# Reading the interface between a minibinder and a SMAD5-like protein

The target was Mothers against decapentaplegic homolog 5-like, a bilaterian member of the SMAD family of signalling proteins. Its binding site combined a helical surface with neighbouring strands and the loop at the start of the chain.

Target sequence: VQPVAFEEPKHWCSIAYYELNHRVGEAFQASSTSVLVDGFTDPSNNKIRFCLGVLSNVNRNSTIENTRRYIGKGVHLYYVGGEVYAECLSDSSIFVQSQNCNLHHGFHRTAVCKIPSSCSLKIFDNQEFAQLLFDSVNHGYEAVYELTKMCIIRMSFVK

Starting binder sequence: QRRMERAVLILKHTTMKMVEEVERRIREIRRNGRGLSREERERLIEEVKEEMLEKIRLLFKQLFQ

Here is the predicted structure of the unmutated complex.
């Protein structure tokens, strides 16, 4: 039996920005344990900041432009001990859909959690994912496939 | 603890890539399975799925033993 080939991952997550279900700009690859996603246009220290304010979209309308003003200081994502946390730095709340988080709190798997300004929430746990994967392999491909959806976390700066 | 964190990150990343590849192969079999019966296509799809599951089992052994 040949060993499974794998590569050392350089990043713990990839962050993509969307407007009306359309990808805007390139994905940000997070290698630092602390990443800021904000609405500013000055991307100094771009290894830790994903500045959404600099991203252009030829199809952007005035409604989207107005809602972008609420991003402000945005969200702080940090990765500690295999756990991912989201801290709301915006003056407005952020809204998070995470199956892993919903499982922890006994919520429906599609629930949307509100993170008020200055509050934090654990949105993913890599070790828990590994345990769930170990169990899911015994239940077949479809179980593994559904589990991988847990790795996609959606965040919104508006409701 | 720190060594476990690395192994788990590799596991997650590799598993995600495997699922993406399996999904691509399934779509290809369904779209381009000319000359094959429906039963033969489904058999090939199940083989791809089982291959991935076995690879995941081996990956666990490689990373945690």
């Amino acid at each position: 039996v040949q060993p499974v080939a794998f590569e050392e991952p350089k990043h713990w997550c990839s962050i993509a920005y969307y407007e009306l279900n359309h990808r805007v700009g390139e994905a940000f690859q997070a290698s630092s344990t602390s990443v800021l996603v904000d609405g500013f246009t000055d991307p100094s220290n771009n290894k830790i900041r994903f500045c959404l304010g600099v991203l252009s979209n030829v199809n952007r309308n005035s409604t989207i432009e107005n809602t972008r003003r609420y991003i402000g200081k945005g969200v702080h994502l940090y990765y500690v001990g295999g756990e991912v946390y989201a801290e709301c730095l915006s003056d407005s709340s952020i809204f998070v859909q995470s199956q892993n988080c919903n499982l922890h709190h006994g919520f429906h798997r599609t629930a949307v959690c509100k993170i008020p300004s200055s509050c934090s929430l654990k949105i993913f746990d890599n070790q828990e994912f590994a345990q769930l994967l170990f169990d899911s392999v015994n239940h077949g491909y479809e179980a593994v496939y559904e589990l991988t959806k847990m790795c996609i976390i959606r965040m919104s700066f508006v409701k | 603890q720190r060594r476990m964190e690395r192994a788990v990150l590799i596991l997650k990343h590799t598993t995600m890539k495997m699922v993406e590849e399996v999904e691509r192969r399934i779509r290809e079999i369904r779209r381009n399975g000319r000359g094959l019966s429906r039963e033969e296509r489904e058999r090939l799809i199940e083989e791809v799925k089982e291959e991935m599951l076995e690879k995941i089992r081996l990956l666990f052994k490689q990373l945690f033993q």

The 65-residue binder used two helices. They lay against a largely nonpolar stretch of the target that included Leu133, Val137, Tyr141 and Tyr145, and also met Val4, Phe6 and Pro9 in the target's N-terminal loop.

All structures and outcomes described here were computed, not measured. Each step made substitutions in the best design so far, called the template, and was judged against it.

## Step 1: K55R and I56L

With K55R and I56L, the binder was predicted to bind about as tightly as the template, which stayed in place. Binder Leu56 kept isoleucine's contacts with target Leu133 and Val137 and reached Val144, which binder Met52 released. Binder Arg55 only grazed target Val4, where lysine had packed. Exchanging similar side chains seemed to be tolerated here.

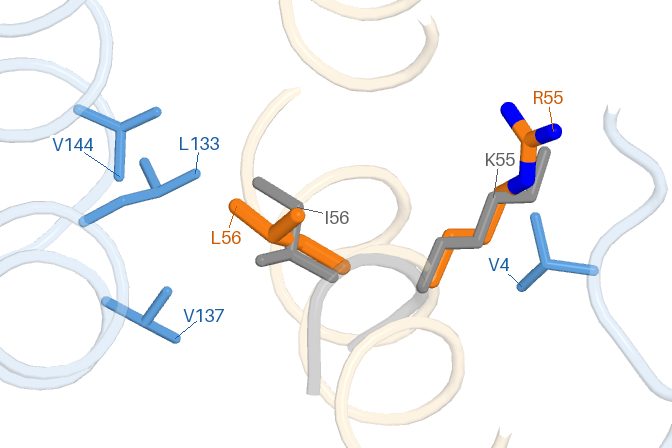
I56L and K55R, with old side chains in gray, new ones in orange, and target Val4, Leu133, Val137 and Val144 in blue. Each close-up shows one of several predicted models, with close polar atoms joined by dashes; the text follows the consensus of the predictions, so the two can differ.

## Step 2: K12F and I26L

Introducing K12F and I26L lowered predicted binding, and both were dropped. Binder Lys12 had lain against target Phe124, Asn126, Phe129 and Cys151, with a hydrogen bond to Asn126. Phenylalanine, whose ring cannot donate that bond, kept only Phe129 and Cys151. Binder position 26 had no steady contact either way, so losing the lysine was the likelier cause.

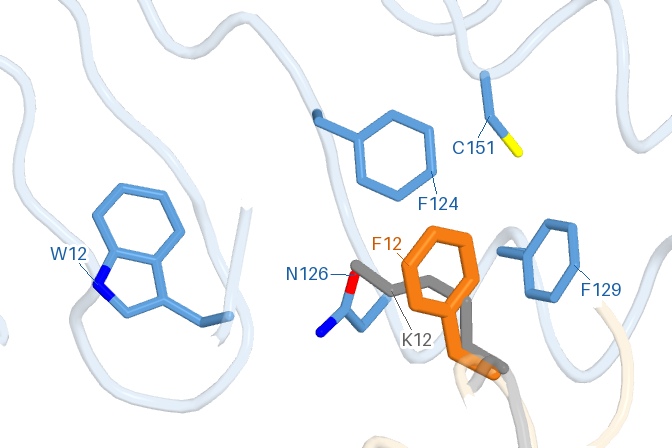
K12F among target Trp12, Phe124, Asn126, Phe129 and Cys151.

## Step 3: E23A and R57V

Applied to this binder, E23A and R57V were predicted to be roughly neutral, and were not kept. Binder Glu23 had hydrogen-bonded to target Tyr141 and rested on Tyr145, whereas alanine merely brushed Tyr141. Binder Val57 likewise loosened arginine's contact with target Val137. Binder Ile26 picked up target Tyr141, perhaps offsetting some of the loss.

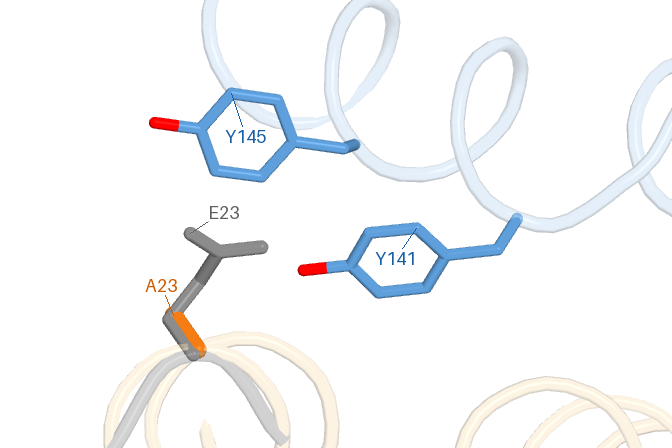
E23A beside target Tyr141 and Tyr145.

## Step 4: E23M and F60S

The design carrying E23M and F60S was expected to bind much like the template, which was retained. Binder Met23 kept target Tyr145 but gave up the hydrogen bond to Tyr141, again suggesting that the bond was dispensable. Binder Ser60 lost phenylalanine's packing against target Leu133 and Phe134, with no evident net cost.

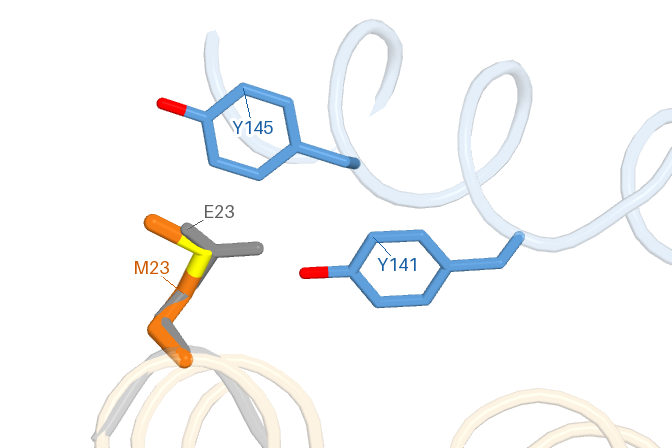
E23M next to target Tyr141 and Tyr145.

## Step 5: K17R and M52Y

Introducing K17R and M52Y left predicted binding about the same, and the template unchanged. Binder Arg17 lost lysine's faint contact with target Glu7. Binder Met52 had packed against target Tyr141 and Val144, but tyrosine found no steady partner, so that packing appeared not to be essential.

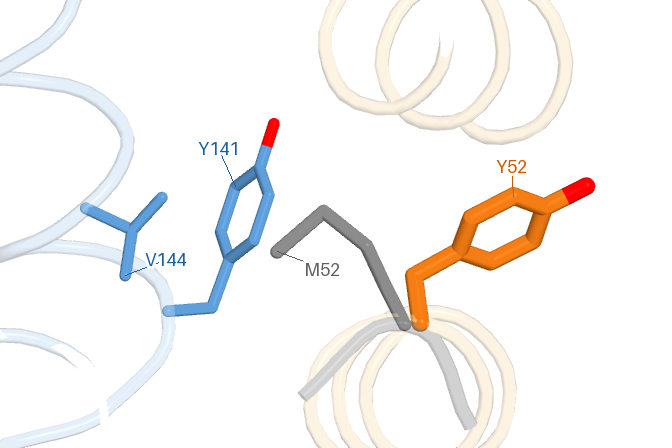
M52Y with target Tyr141 and Val144.

## Step 6: V19Y and K49I

Together, V19Y and K49I were predicted to be highly detrimental, and were discarded. Binder Val19 had sat against target Tyr145 and Thr148, while binder Lys49 had touched target Tyr141 and formed a salt bridge with Glu142. The variant could not be placed reliably on the target, leaving no new contacts to read. Tyrosine may have been too bulky for valine's space, though either substitution could have contributed.

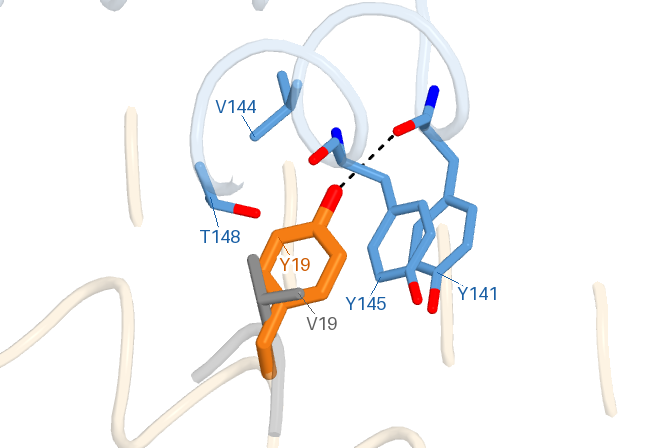
V19Y with target Tyr141, Val144, Tyr145 and Thr148.

## Step 7: I26L, K49H and L59I

With I26L, K49H and L59I, the binder was modelled to bind far more loosely, so the template stood. Binder His49 stayed on target Tyr141 but lost the salt bridge to Glu142, and binder Leu26 skimmed the same tyrosine. Binder Ile59 still met target Val4, although nearby binder Gln62 shifted its packing from target Val4 to Phe6. These modest changes did not clearly explain so large a drop.

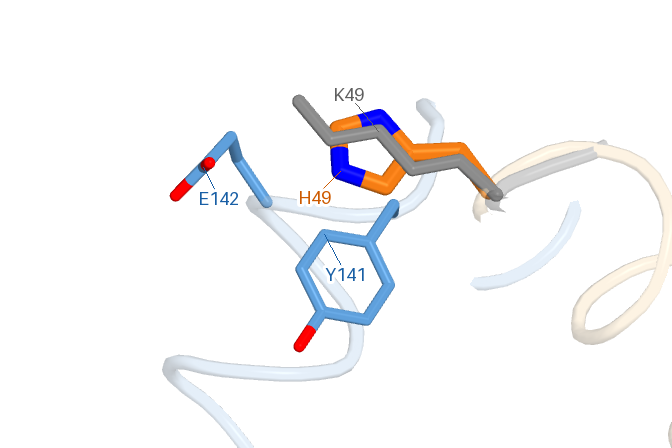
K49H beside target Tyr141 and Glu142.

## Step 8: M16V and L58V

Introducing M16V and L58V raised predicted binding, and this design became the template. Binder Val16 kept target Thr148 and let go of Cys151, while binder Val58 kept target Val4 and let go of Val1. The contacts offered no explanation for the gain. Smaller side chains may have let the helices settle more comfortably, but neither substitution was tested alone.

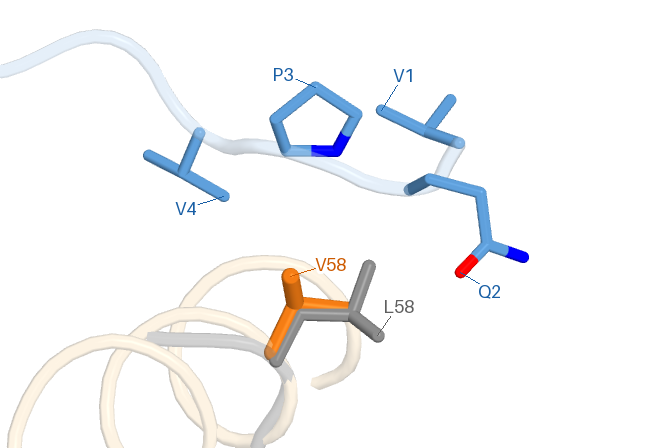
L58V near target Val1, Gln2, Pro3 and Val4.

## Step 9: L9I, I56G and L63I

Applied to the new template, L9I, I56G and L63I were predicted to harm binding severely, and were rejected. Binder Ile9 kept target Pro9 and added Tyr79, but binder Ile63 lost target Phe6, and binder Gly56 lost target Leu133 and Val137. Glycine has no side chain and tends to destabilize helices, so it plausibly weakened both the nonpolar packing and the helix behind it.

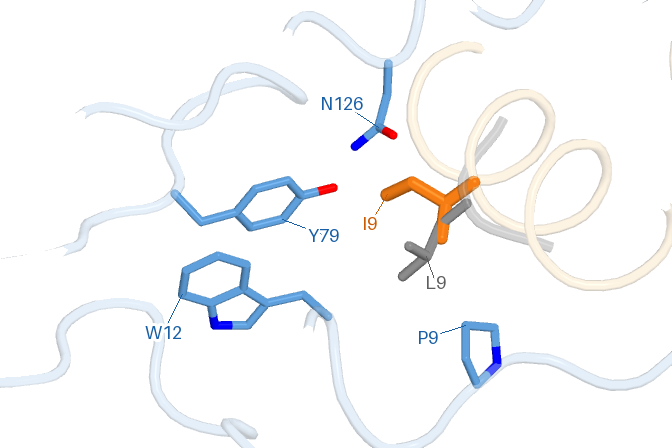
L9I with target Pro9, Trp12, Tyr79 and Asn126.

## Step 10: I56S and Q62K

The design with I56S and Q62K was expected to bind far more weakly, and was set aside. Binder Ser56 lost target Leu133 and scarcely reached Val137. Binder Lys62 preserved glutamine's hydrogen bond to the backbone of target Val4, but packed against Phe6 instead of Pro3 and Val4. A small polar residue at binder position 56 probably covered the nonpolar patch poorly.

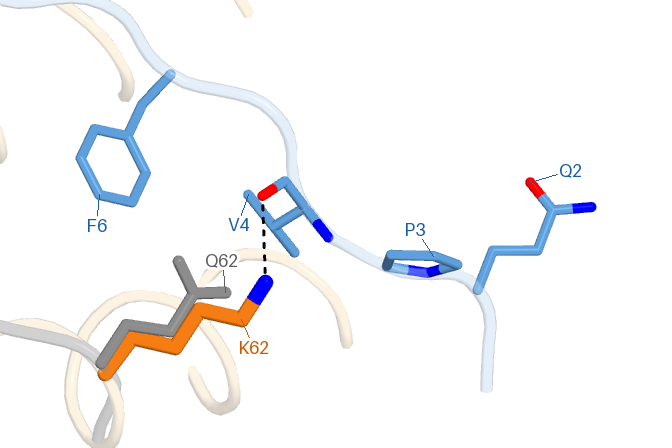
Q62K alongside target Gln2, Pro3, Val4 and Phe6.

## Step 11: V16W and E23Y

Introducing V16W and E23Y reduced computed binding, and neither was carried forward. Binder Trp16 extended valine's contact with target Thr148 to Cys151 and Ile152. Binder Tyr23 lost the hydrogen bond and only grazed target Tyr141 and Tyr145. Losing that bond had been tolerated before, so the bulk of one or both rings was a likelier problem.

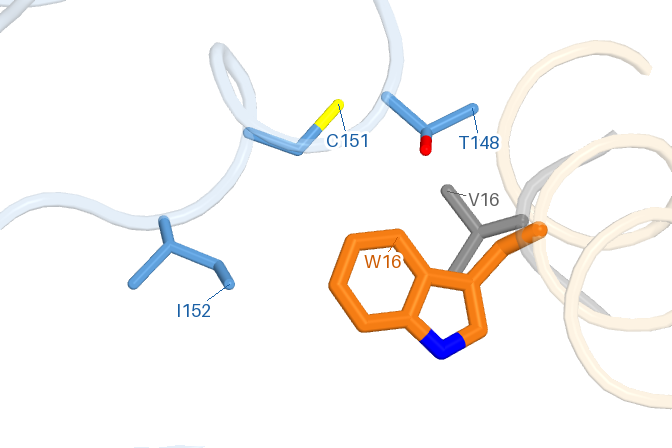
V16W with target Thr148, Cys151 and Ile152.

## Step 12: E5Y and F60L

On this binder, E5Y and F60L were predicted to be detrimental, and the template was kept. Binder Tyr5 held glutamate's contact with target Gly81 and added Gln127. Binder Leu60 retained target Phe134 but lost Leu133. Serine had surrendered both contacts in step 4 without a net penalty, so lost packing alone was an unconvincing explanation.

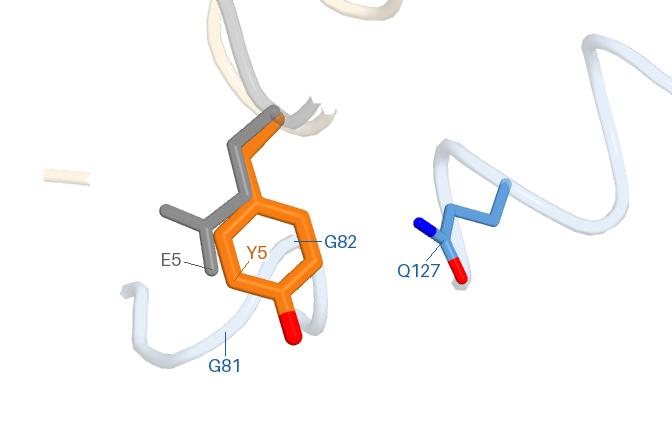
E5Y near target Gly81, Gly82 and Gln127.

## Step 13: K55V and F60V

With K55V and F60V, the binder was predicted to bind more loosely, and the pair was dropped. Binder Val55 met target Val4 as lysine had. Binder Val60 lost target Leu133 and kept Phe134, which binder Phe64 now also touched. Elsewhere, binder Leu11 and Met52 left target Ala130 and Val144, respectively, hinting at a shift in fit that could not be assigned to either substitution.

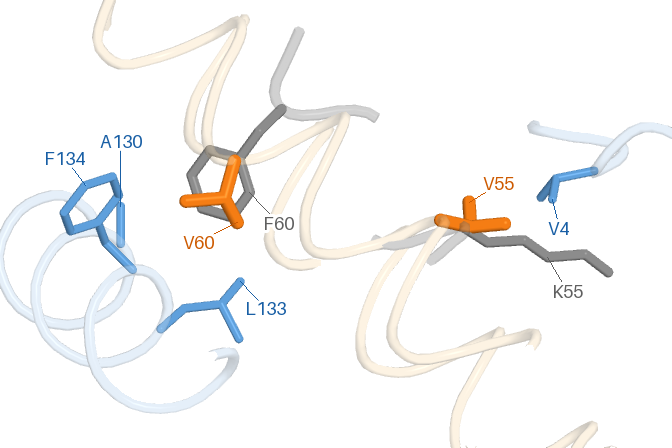
F60V and K55V with target Val4, Ala130, Leu133 and Phe134.

## Step 14: M52L and L59Y

Introducing M52L and L59Y sharply lowered predicted binding, and both were discarded. Binder Leu52 kept target Tyr141 but lost Val144. Binder Leu59 rested on target Phe6 in this template, and tyrosine did too, while binder Leu63 lost its hold on that ring. Since binder position 52 had tolerated losing its contacts in step 5, crowding by the new tyrosine was a reasonable suspicion.

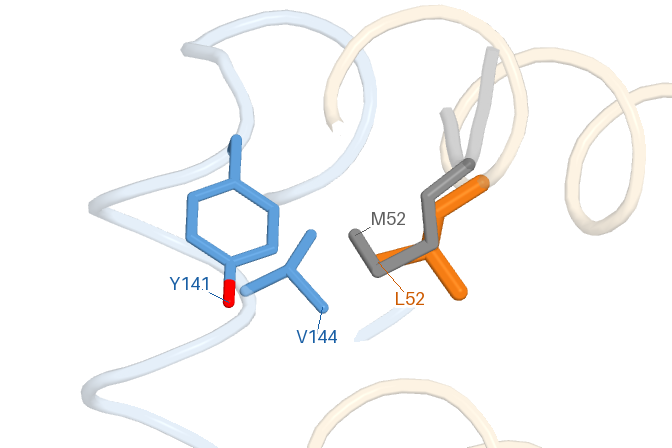
M52L beside target Tyr141 and Val144.

## Step 15: V19S and L53F

Applied together, V19S and L53F were predicted to be very damaging, and the template remained. Binder Val19 had packed against target Tyr145 and Thr148, and binder Leu53 against target Val137, Gly140 and Tyr141. No trustworthy bound arrangement emerged for the variant. Serine may have offered too little nonpolar surface, or phenylalanine may have been too large for the close approach to target Gly140.

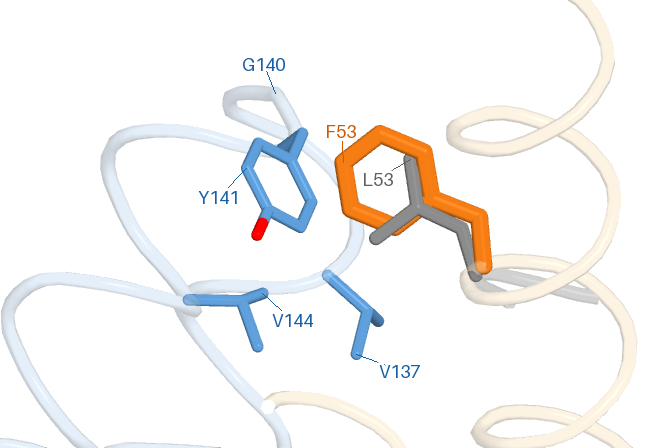
L53F with target Val137, Gly140, Tyr141 and Val144.

## Step 16: V8A and F60Q

The design carrying V8A and F60Q was predicted to bind more tightly, and became the template. Binder Ala8 kept target Asn126 and Gln127 while losing Ala130, and binder Gln60 kept target Phe134 while losing Leu133. Meanwhile, binder Glu5 gained a hydrogen bond to the backbone of target Gly82, and binder Phe64 reached target Phe134. The benefit may therefore have come indirectly, through neighbours of the substituted residues.

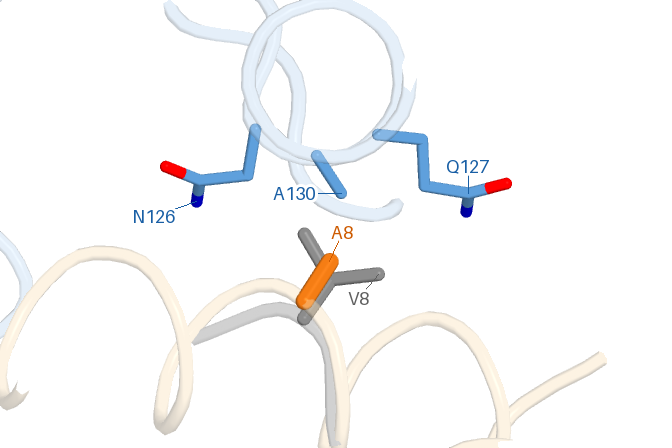
V8A next to target Asn126, Gln127 and Ala130.

## Step 17: E5Q, H13I and I56K

Introducing E5Q, H13I and I56K greatly reduced modelled binding, and none was kept. Binder Gln5 lost the bond to target Gly82, while binder Ile13 kept histidine's contact with target Pro9. Binder Lys56 still packed against target Leu133 and Val137, added Val144, and hydrogen-bonded to the Leu133 backbone. Burying a charge in that nonpolar patch probably cost more than the bond repaid.

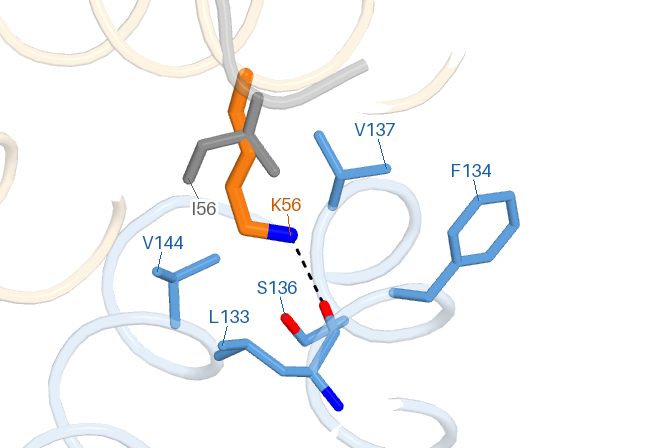
I56K among target Leu133, Phe134, Ser136, Val137 and Val144.

## Step 18: K17Q and K49E

Applied to this binder, K17Q and K49E were predicted to be about neutral, so the template stayed. Binder Gln17 lost the salt bridge that lysine made with target Glu7 in this template. Binder Glu49 kept target Tyr141 but lost the bridge to Glu142. That tolerance argued against blaming the drop in step 7 on the broken bridge alone.

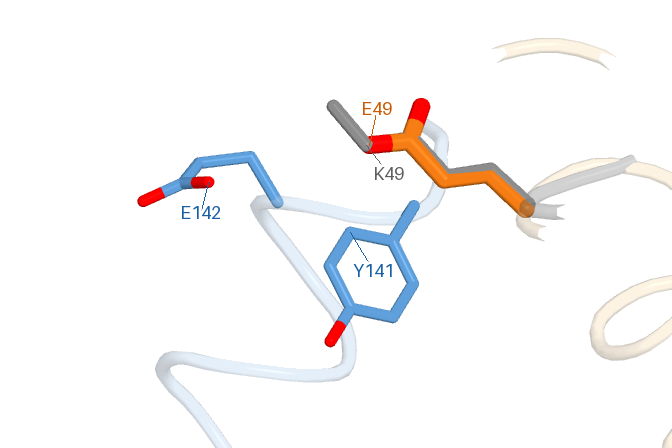
K49E beside target Tyr141 and Glu142.

## Step 19: R2P, K49E and Q65N

With R2P, K49E and Q65N, the binder was expected to bind more tightly, and all three were adopted. Binder Glu49 again lay on target Tyr141 without the salt bridge. Binder positions 2 and 65 had no steady target contact before or after, so the contacts did not explain the gain. The difference from step 18 could have reflected the altered chain ends, the retained binder Lys17, or both.

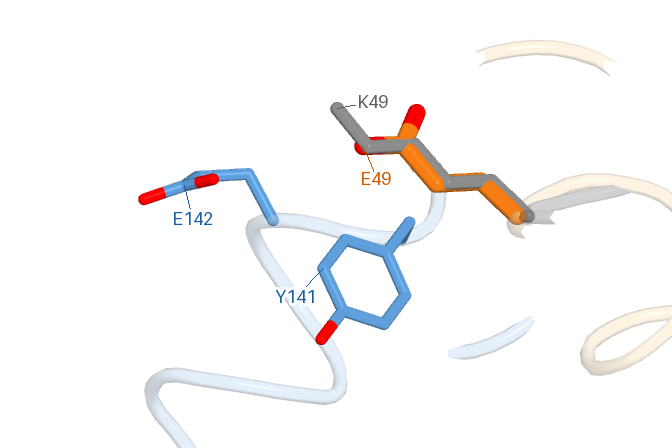
K49E with target Tyr141 and Glu142.

## The resulting design

The design from step 19 was the best overall, with a confidently modelled interface and far better predicted binding than the start. It carried R2P, V8A, M16V, K49E, L58V, F60Q and Q65N.

Final binder sequence: QPRMERAALILKHTTVKMVEEVERRIREIRRNGRGLSREERERLIEEVEEEMLEKIRVLQKQLFN

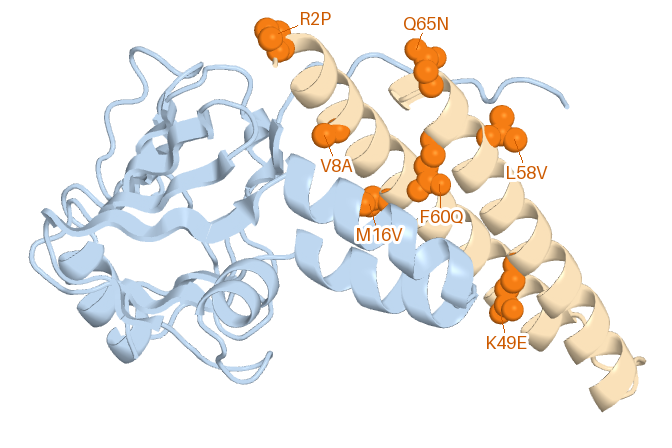
The whole final complex, with the target in pale blue, the binder in pale orange, and side chains that differ from the start as orange spheres.

## What this target wanted from a binder

The predictions favored medium-sized aliphatic side chains against the target's helical surface. Binder position 56 accepted isoleucine or leucine against target Leu133 and Val137, whereas designs with glycine, serine or lysine there fared far worse. They also favored keeping binder Val19 against target Tyr145 and Thr148, and binder Leu59 against target Val4 and Phe6, since every replacement accompanied a large drop. Binder Leu53 and Leu63 looked worth preserving on thinner evidence.

At binder position 12, the predictions preferred lysine, which combined a long packing surface with a polar tip. In the final model, it hydrogen-bonded to the backbone of target Trp12. Smaller residues at binder positions 8, 16 and 58, and glutamine at 60, featured in improved designs. The hydrogen bond from binder Glu23 and the salt bridge from binder Lys49 appeared optional.

The changes to avoid were a gap or a charge at binder position 56, and new aromatic rings at binder positions 12, 16, 19, 53 and 59, even when a ring added contacts. Because substitutions always came in groups, each of these preferences remained an inference from the predictions.